# Substitutions in a minibinder against a KaiC-like domain

The target is a KaiC-like domain-containing protein from Halobacteriales.

Target sequence: MRRSETDETGALEFERTLQRLKREGCNLLLVGSVPDSVLSAASRKLFGDPEERRFRVAVLSGTPRTVVYERLPTAALDETATVISHDGVSIPPHISAPVVDVDSGIRELTSSISETITSFEGSRNFQPGELRFGLDSLGSMLTRYDPTLVRQFLGIVGGQVRGANGMGHYVLPRPYDHELVTALEPLFDGVIEYRVEAGREERWHFPHHDLRSPWLPL

Starting binder: SREEAQAEMSALIDEAARALEAGERKRFRRLFNEVLFRLFELGEGYSLALLRRLFALGERYGPRFFRSYVLGFPTDDEDIQAFVARLEREQ

This is the structural model for those sequences.
Amino acid sequence: MRRSETDETGALEFERTLQRLKREGCNLLLVGSVPDSVLSAASRKLFGDPEERRFRVAVLSGTPRTVVYERLPTAALDETATVISHDGVSIPPHISAPVVDVDSGIRELTSSISETITSFEGSRNFQPGELRFGLDSLGSMLTRYDPTLVRQFLGIVGGQVRGANGMGHYVLPRPYDHELVTALEPLFDGVIEYRVEAGREERWHFPHHDLRSPWLPL
Amino acid sequence: SREEAQAEMSALIDEAARALEAGERKRFRRLFNEVLFRLFELGEGYSLALLRRLFALGERYGPRFFRSYVLGFPTDDEDIQAFVARLEREQ
């Protein structure tokens, strides 16, 4: 089936879909065979304006510790954020946000994420888009864990994010046409494809709507 | 014990059903997530019967919002395959 191309009608459908996902909550898969700095910038954008009060959960799995500042600028690193480190990822010793080290396994990681989200919500409900969740990276997790286990993990975490009307993003550093992307795509509300041409660019895919955005500046 | 864990999950599912009937959406989601997490913790051989009960409640609540849960726990079970098929058609 042919996807929508970049034209006036497709641009309007893209904008409507994006606004709906922001209101209802969503989980987004970020893909591309690009420098890590591109995926870091993408993740930072999806955590939202650091000057706006939001609750942010950043999971670093198998990534260098310096990634935390590329995802969450200092203004967002306070008590409204939590950094969860998995697989011995080194976190800078004096970041102002709480840091949780989970060295044991995927089940403990799942529990830590769930507890963090529950703690942030407390007795109140999140407003739409108030919860921002980011995981970097699924690539590392898929080399470490059985794919069935990773799918179950994504089902639970993604469900919690979507059920809280939050926005989750999950980094998989693979080309859009990679078999892993195809296999995982049904779990997500959209896939954002990254490339570097004249600049850093993104293209949104909404497979449930058979819709694709034009290439846009990152 | 396994029997004790199954009894606890069954009680949580009953509580989730009550929350659903009462229109307590946040409480339902919290109970749903807790049961599913406990099924995940059981790992190998998780109870398909409990999963079916839980997913039936999830479908009543709103299958679109719980899509990731259903697709995260793929199985040959006929009832769960029917959930997957319905979710795919509603796209």

Every structure and binding outcome here is a computational estimate, and none has been measured.

## Step 1: R30Q

Q: Is R30Q bad news for binding?

A: No, it is good news: predicted binding improves greatly, and the substitution is carried forward. On binder helix 2, R30 has no lasting partner, and Q30 only grazes target T118. Elsewhere, binder S68 gains a hydrogen bond to target R162. Removing a charge may help the binder settle, but these contacts hardly explain so large a gain.

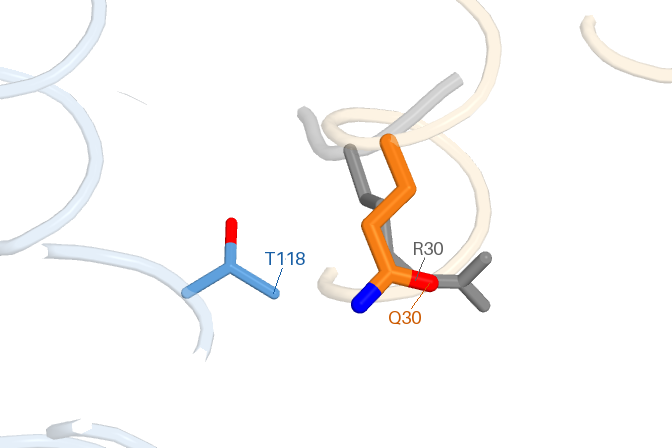
R30Q near target T118, with the old side chain gray, the new one orange and the target blue. Dashes in these pictures mark polar contacts in a single prediction; the discussion ignores those that don't recur across predictions.

## Step 2: G72Y

Q: Is the binder worse after G72Y than the running best?

A: Yes, it is predicted to bind far worse. On binder helix 4, G72 lies lightly against the target. Tyrosine presses against target R151, L154, G155 and L187, but binder R67 loses its hydrogen bond to the target P186 backbone, and binder F40 and S68 also lose contacts. The ring probably needs more room than this close approach allows.

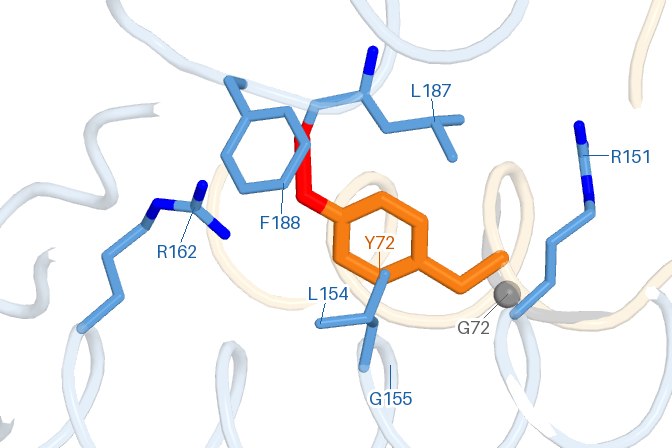
G72Y with target R151, L154, G155 and L187.

## Step 3: F73T

Q: Does F73T hurt binding?

A: Yes, it hurts predicted binding badly. F73, in the loop after binder helix 4, rests against target Q152 and I156, whereas threonine finds no consistent partner. The short, polar side chain seems unable to cover this partly hydrophobic patch.

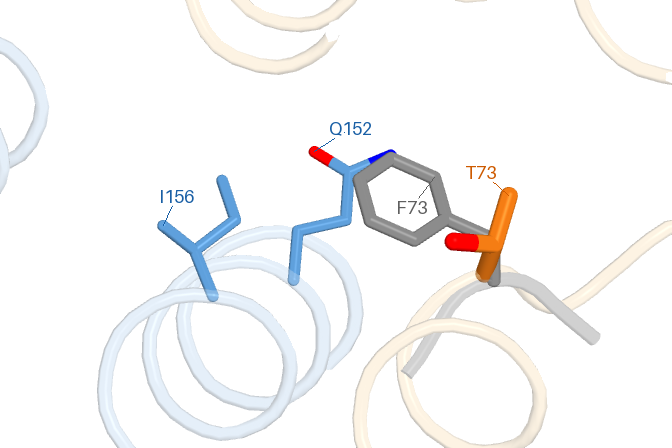
F73T with target Q152 and I156.

## Step 4: R29A

Q: Is R29A tolerated without loss of affinity?

A: No, much of the predicted affinity is lost. R29, on binder helix 2, forms a salt bridge with target E121 and contacts G163. Alanine merely brushes target S114 and T118. The binder shifts, and its K26 loses hydrogen bonds to the target backbone, suggesting that the arginine holds this region in place.

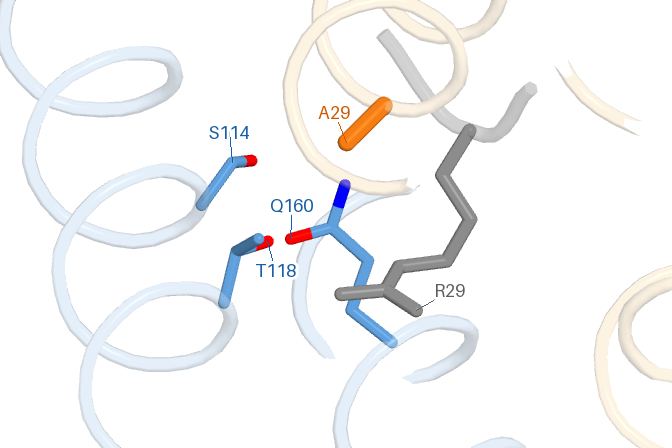
R29A with target S114, T118 and Q160, the old binder overlaid on the new pose.

## Step 5: F40I

Q: Is the F40I variant better, worse or the same as the running best?

A: Far worse, by prediction. From binder helix 2, F40 lies against target R107, T110, Q152 and I156. Isoleucine keeps the backbone hydrogen bond to R107 but loses T110 and I156. Hydrophobicity alone is apparently insufficient without the ring's reach.

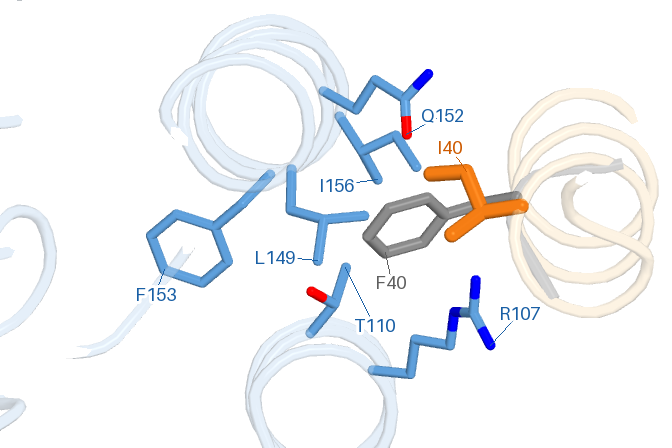
F40I with target R107, T110, Q152 and I156.

## Step 6: S68A

Q: What would you expect from S68A?

A: Expect much weaker binding. S68, on binder helix 4, fits against target G155 and G158 and hydrogen-bonds to R162. Alanine lacks the hydroxyl and makes only faint contacts, so both the bond and the close fit probably matter.

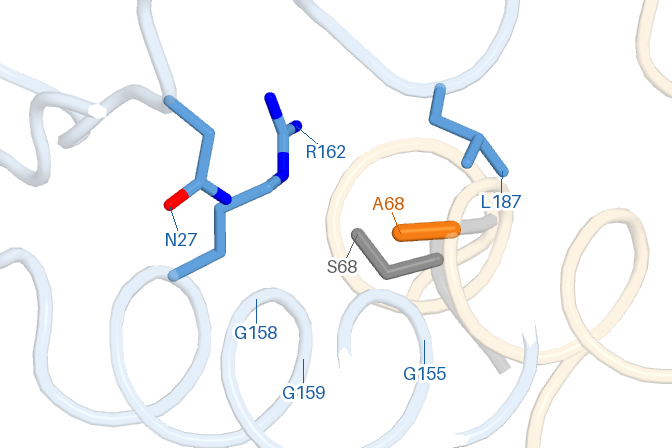
S68A with target G155, G158 and R162.

## Step 7: R67P

Q: May I ask whether R67P is bad news for binding?

A: Yes, predicted binding falls sharply. Binder R67 hydrogen-bonds to target H208 and the P186 backbone, while proline only skims target R162. Proline also lacks the amide hydrogen a helix relies on and may distort helix 4, where neighboring S68 loses contact with target G158.

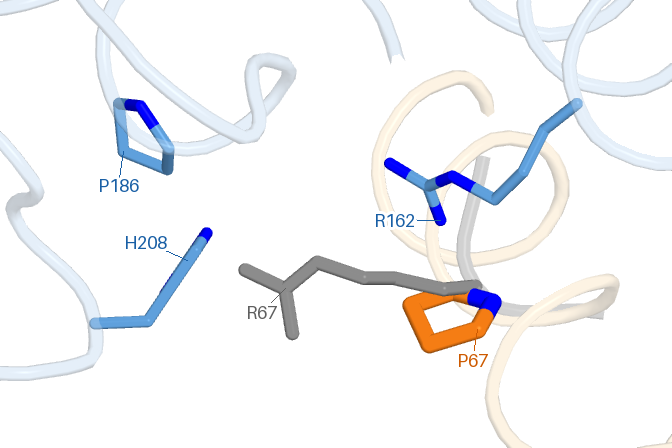
R67P with target R162, P186 and H208.

## Step 8: S68D

Q: Does S68D make a worse binder than the running best?

A: Yes, modelled binding is far worse. Aspartate forms a salt bridge with target R162 and stays against G155 but, like alanine, loses the fit against G158. Together, the two variants suggest that this binder position needs a small, neutral hydrogen-bonding group.

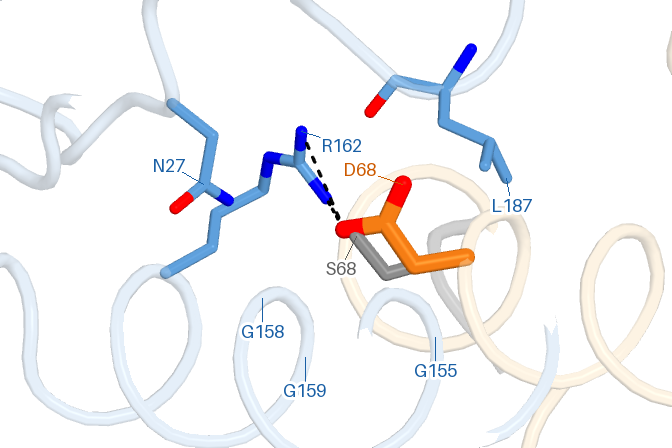
S68D with target G155, G158 and R162.

## Step 9: G43Q

Q: Does G43Q hurt binding?

A: Yes, computed binding weakens. G43, in a binder loop, sits at the fringe of target R107. Glutamine makes fuller contact there, and binder Q91 gains a hydrogen bond to target H208. These gains do not explain the loss; perhaps the loop needs glycine's backbone freedom.

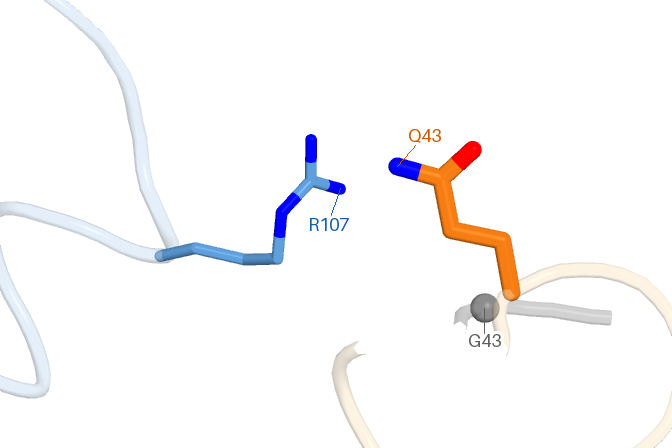
G43Q with target R107.

## Step 10: E41D

Q: Is E41D tolerated without loss of affinity?

A: No, predicted affinity drops. On binder helix 2, either acid makes only glancing contact with target R107, so the contacts offer little explanation. Aspartate's shorter reach or lower helix propensity may be responsible.

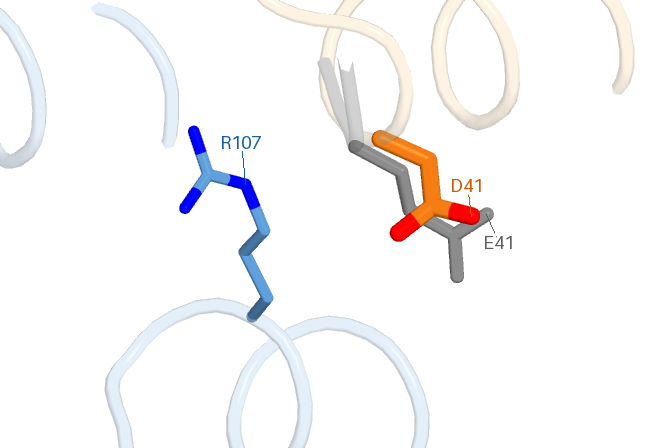
E41D with target R107.

## Step 11: K26S

Q: Is K26S better, worse or the same as the running best?

A: Worse, in the prediction. K26, on binder helix 2, lies along target E121 and hydrogen-bonds to the backbone of the G122, S123 and R124 loop. Lysine's long, positively tipped side chain suits exposed carbonyls. Serine loses those bonds, presumably because it is too short.

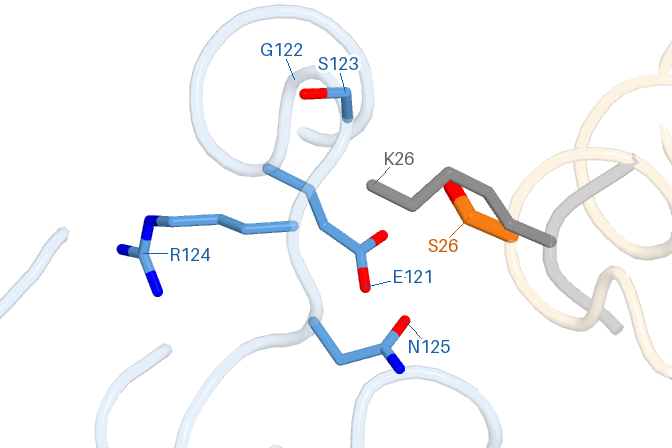
K26S with target E121, G122, S123 and R124.

## Step 12: L36M

Q: What would you expect if L36M were applied?

A: Expect stronger binding, so L36M joins R30Q in the running best. On binder helix 2, methionine touches target I156 less than leucine does. However, binder N33 gains hydrogen bonds to target S114 and Q160, and binder F40 reaches target F153. The flexible, unbranched side chain may let its neighbors seat better.

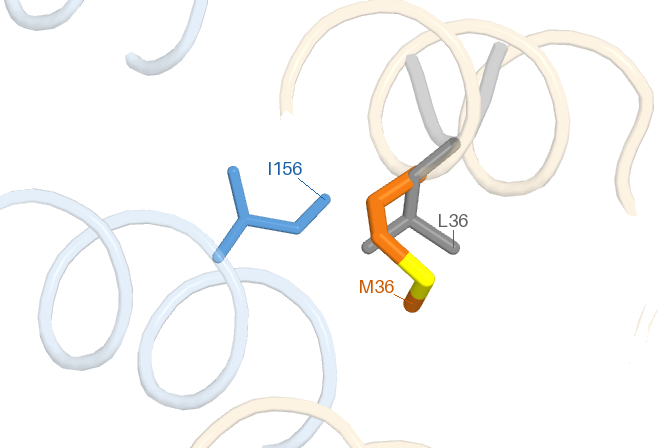
L36M with target I156.

## Step 13: R29H

Q: Is R29H bad news for the binder?

A: Yes, predicted binding is much weaker. Histidine meets target Q160 but gives up the E121 salt bridge and a hydrogen bond to the G163 backbone. The binder moves, and its R25 engages target E121 and R124 in place of K26. As with alanine, arginine's length and charge appear to be missed.

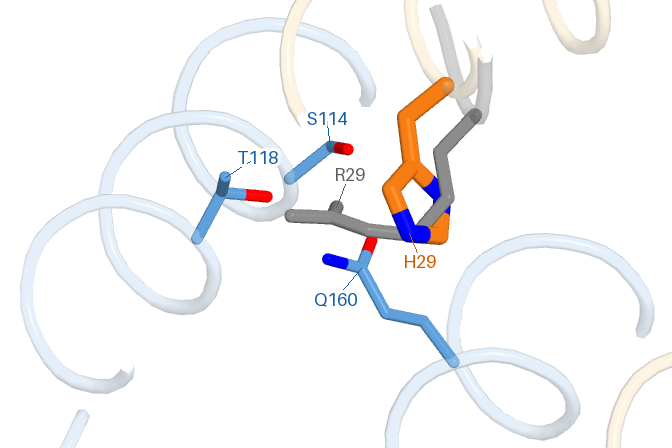
R29H with target S114, T118 and Q160, the old binder overlaid on the new pose.

## Step 14: F40Q

Q: Is the binder worse after F40Q than the running best?

A: Yes, it is computed to bind worse. Glutamine keeps contact with target R107, Q152 and I156 and hydrogen-bonds to T110, but loses F153. Like isoleucine, it seems to fill the site less completely than an aromatic ring.

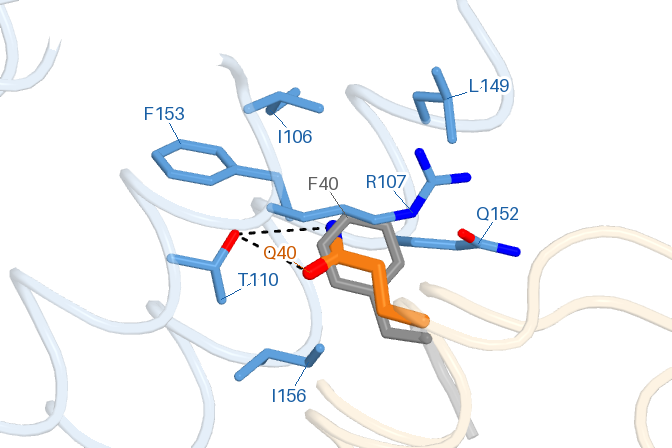
F40Q with target R107, T110, Q152, F153 and I156.

## Step 15: R67Q

Q: Does R67Q hurt binding?

A: No, predicted binding is essentially unchanged, and the running best keeps R67. Glutamine trades hydrogen bonds with target P186 and H208 for one with R162. Arginine's contacts thus look replaceable, which suggests that proline's earlier penalty comes largely from disturbing the helix.

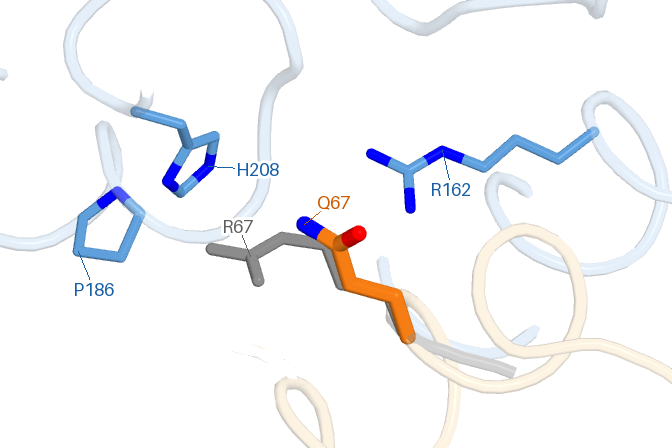
R67Q with target R162, P186 and H208.

## Step 16: F37V

Q: Is F37V tolerated without loss of affinity?

A: Yes, predicted affinity even improves, and the substitution is kept. On binder helix 2, F37 contacts target T110 and S111, while valine retains only S111. Binder E41 gains a hydrogen bond to S111, and binder M36 settles against target I156, although helix 4 loses some contacts. A smaller side chain may let helix 2 sit closer to this polar surface.

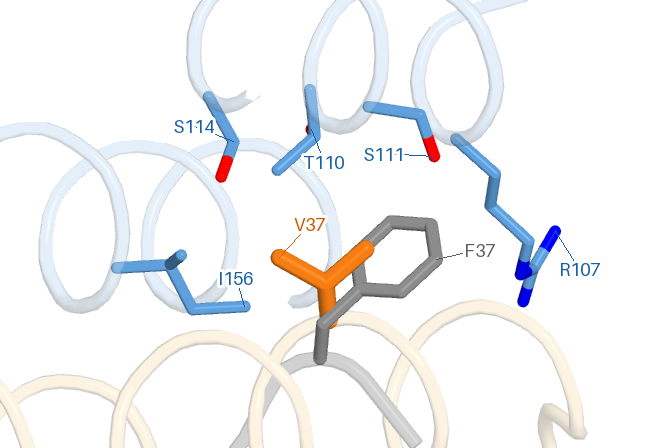
F37V with target T110, S111 and I156.

## What the target wants

The best design overall carries R30Q, L36M and F37V, and is predicted to bind far better than the start.

Final binder: SREEAQAEMSALIDEAARALEAGERKRFRQLFNEVMVRLFELGEGYSLALLRRLFALGERYGPRFFRSYVLGFPTDDEDIQAFVARLEREQ

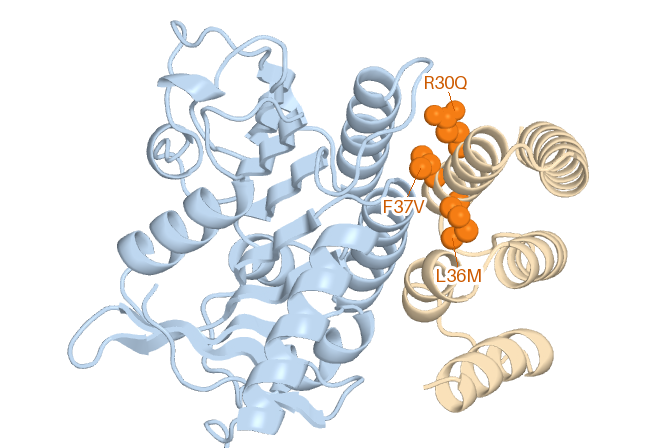
The final complex, with the target pale blue, the binder pale orange and the substituted side chains as orange spheres.

The predictions favor aromatic rings at binder F40 and F73, covering the target surface around Q152 and I156, which binder Y69 also touches. They favor long, positive side chains at binder K26 and R29, facing target E121 and nearby backbone carbonyls. Where binder helix 4 approaches the target closely, they favor small residues: G72, and S68 with its hydroxyl for target R162.

Along binder helix 2, neutral Q30, flexible M36 and compact V37 are preferred, apparently because they help other residues make contact. Binder E41 and G43 are best retained, while position 67 accepts arginine or glutamine.

The predictions disfavor proline at binder position 67, bulk at 72, alanine or aspartate at 68, and shortening the aromatic or basic anchors. An added contact, even a salt bridge, need not help if the surrounding fit suffers.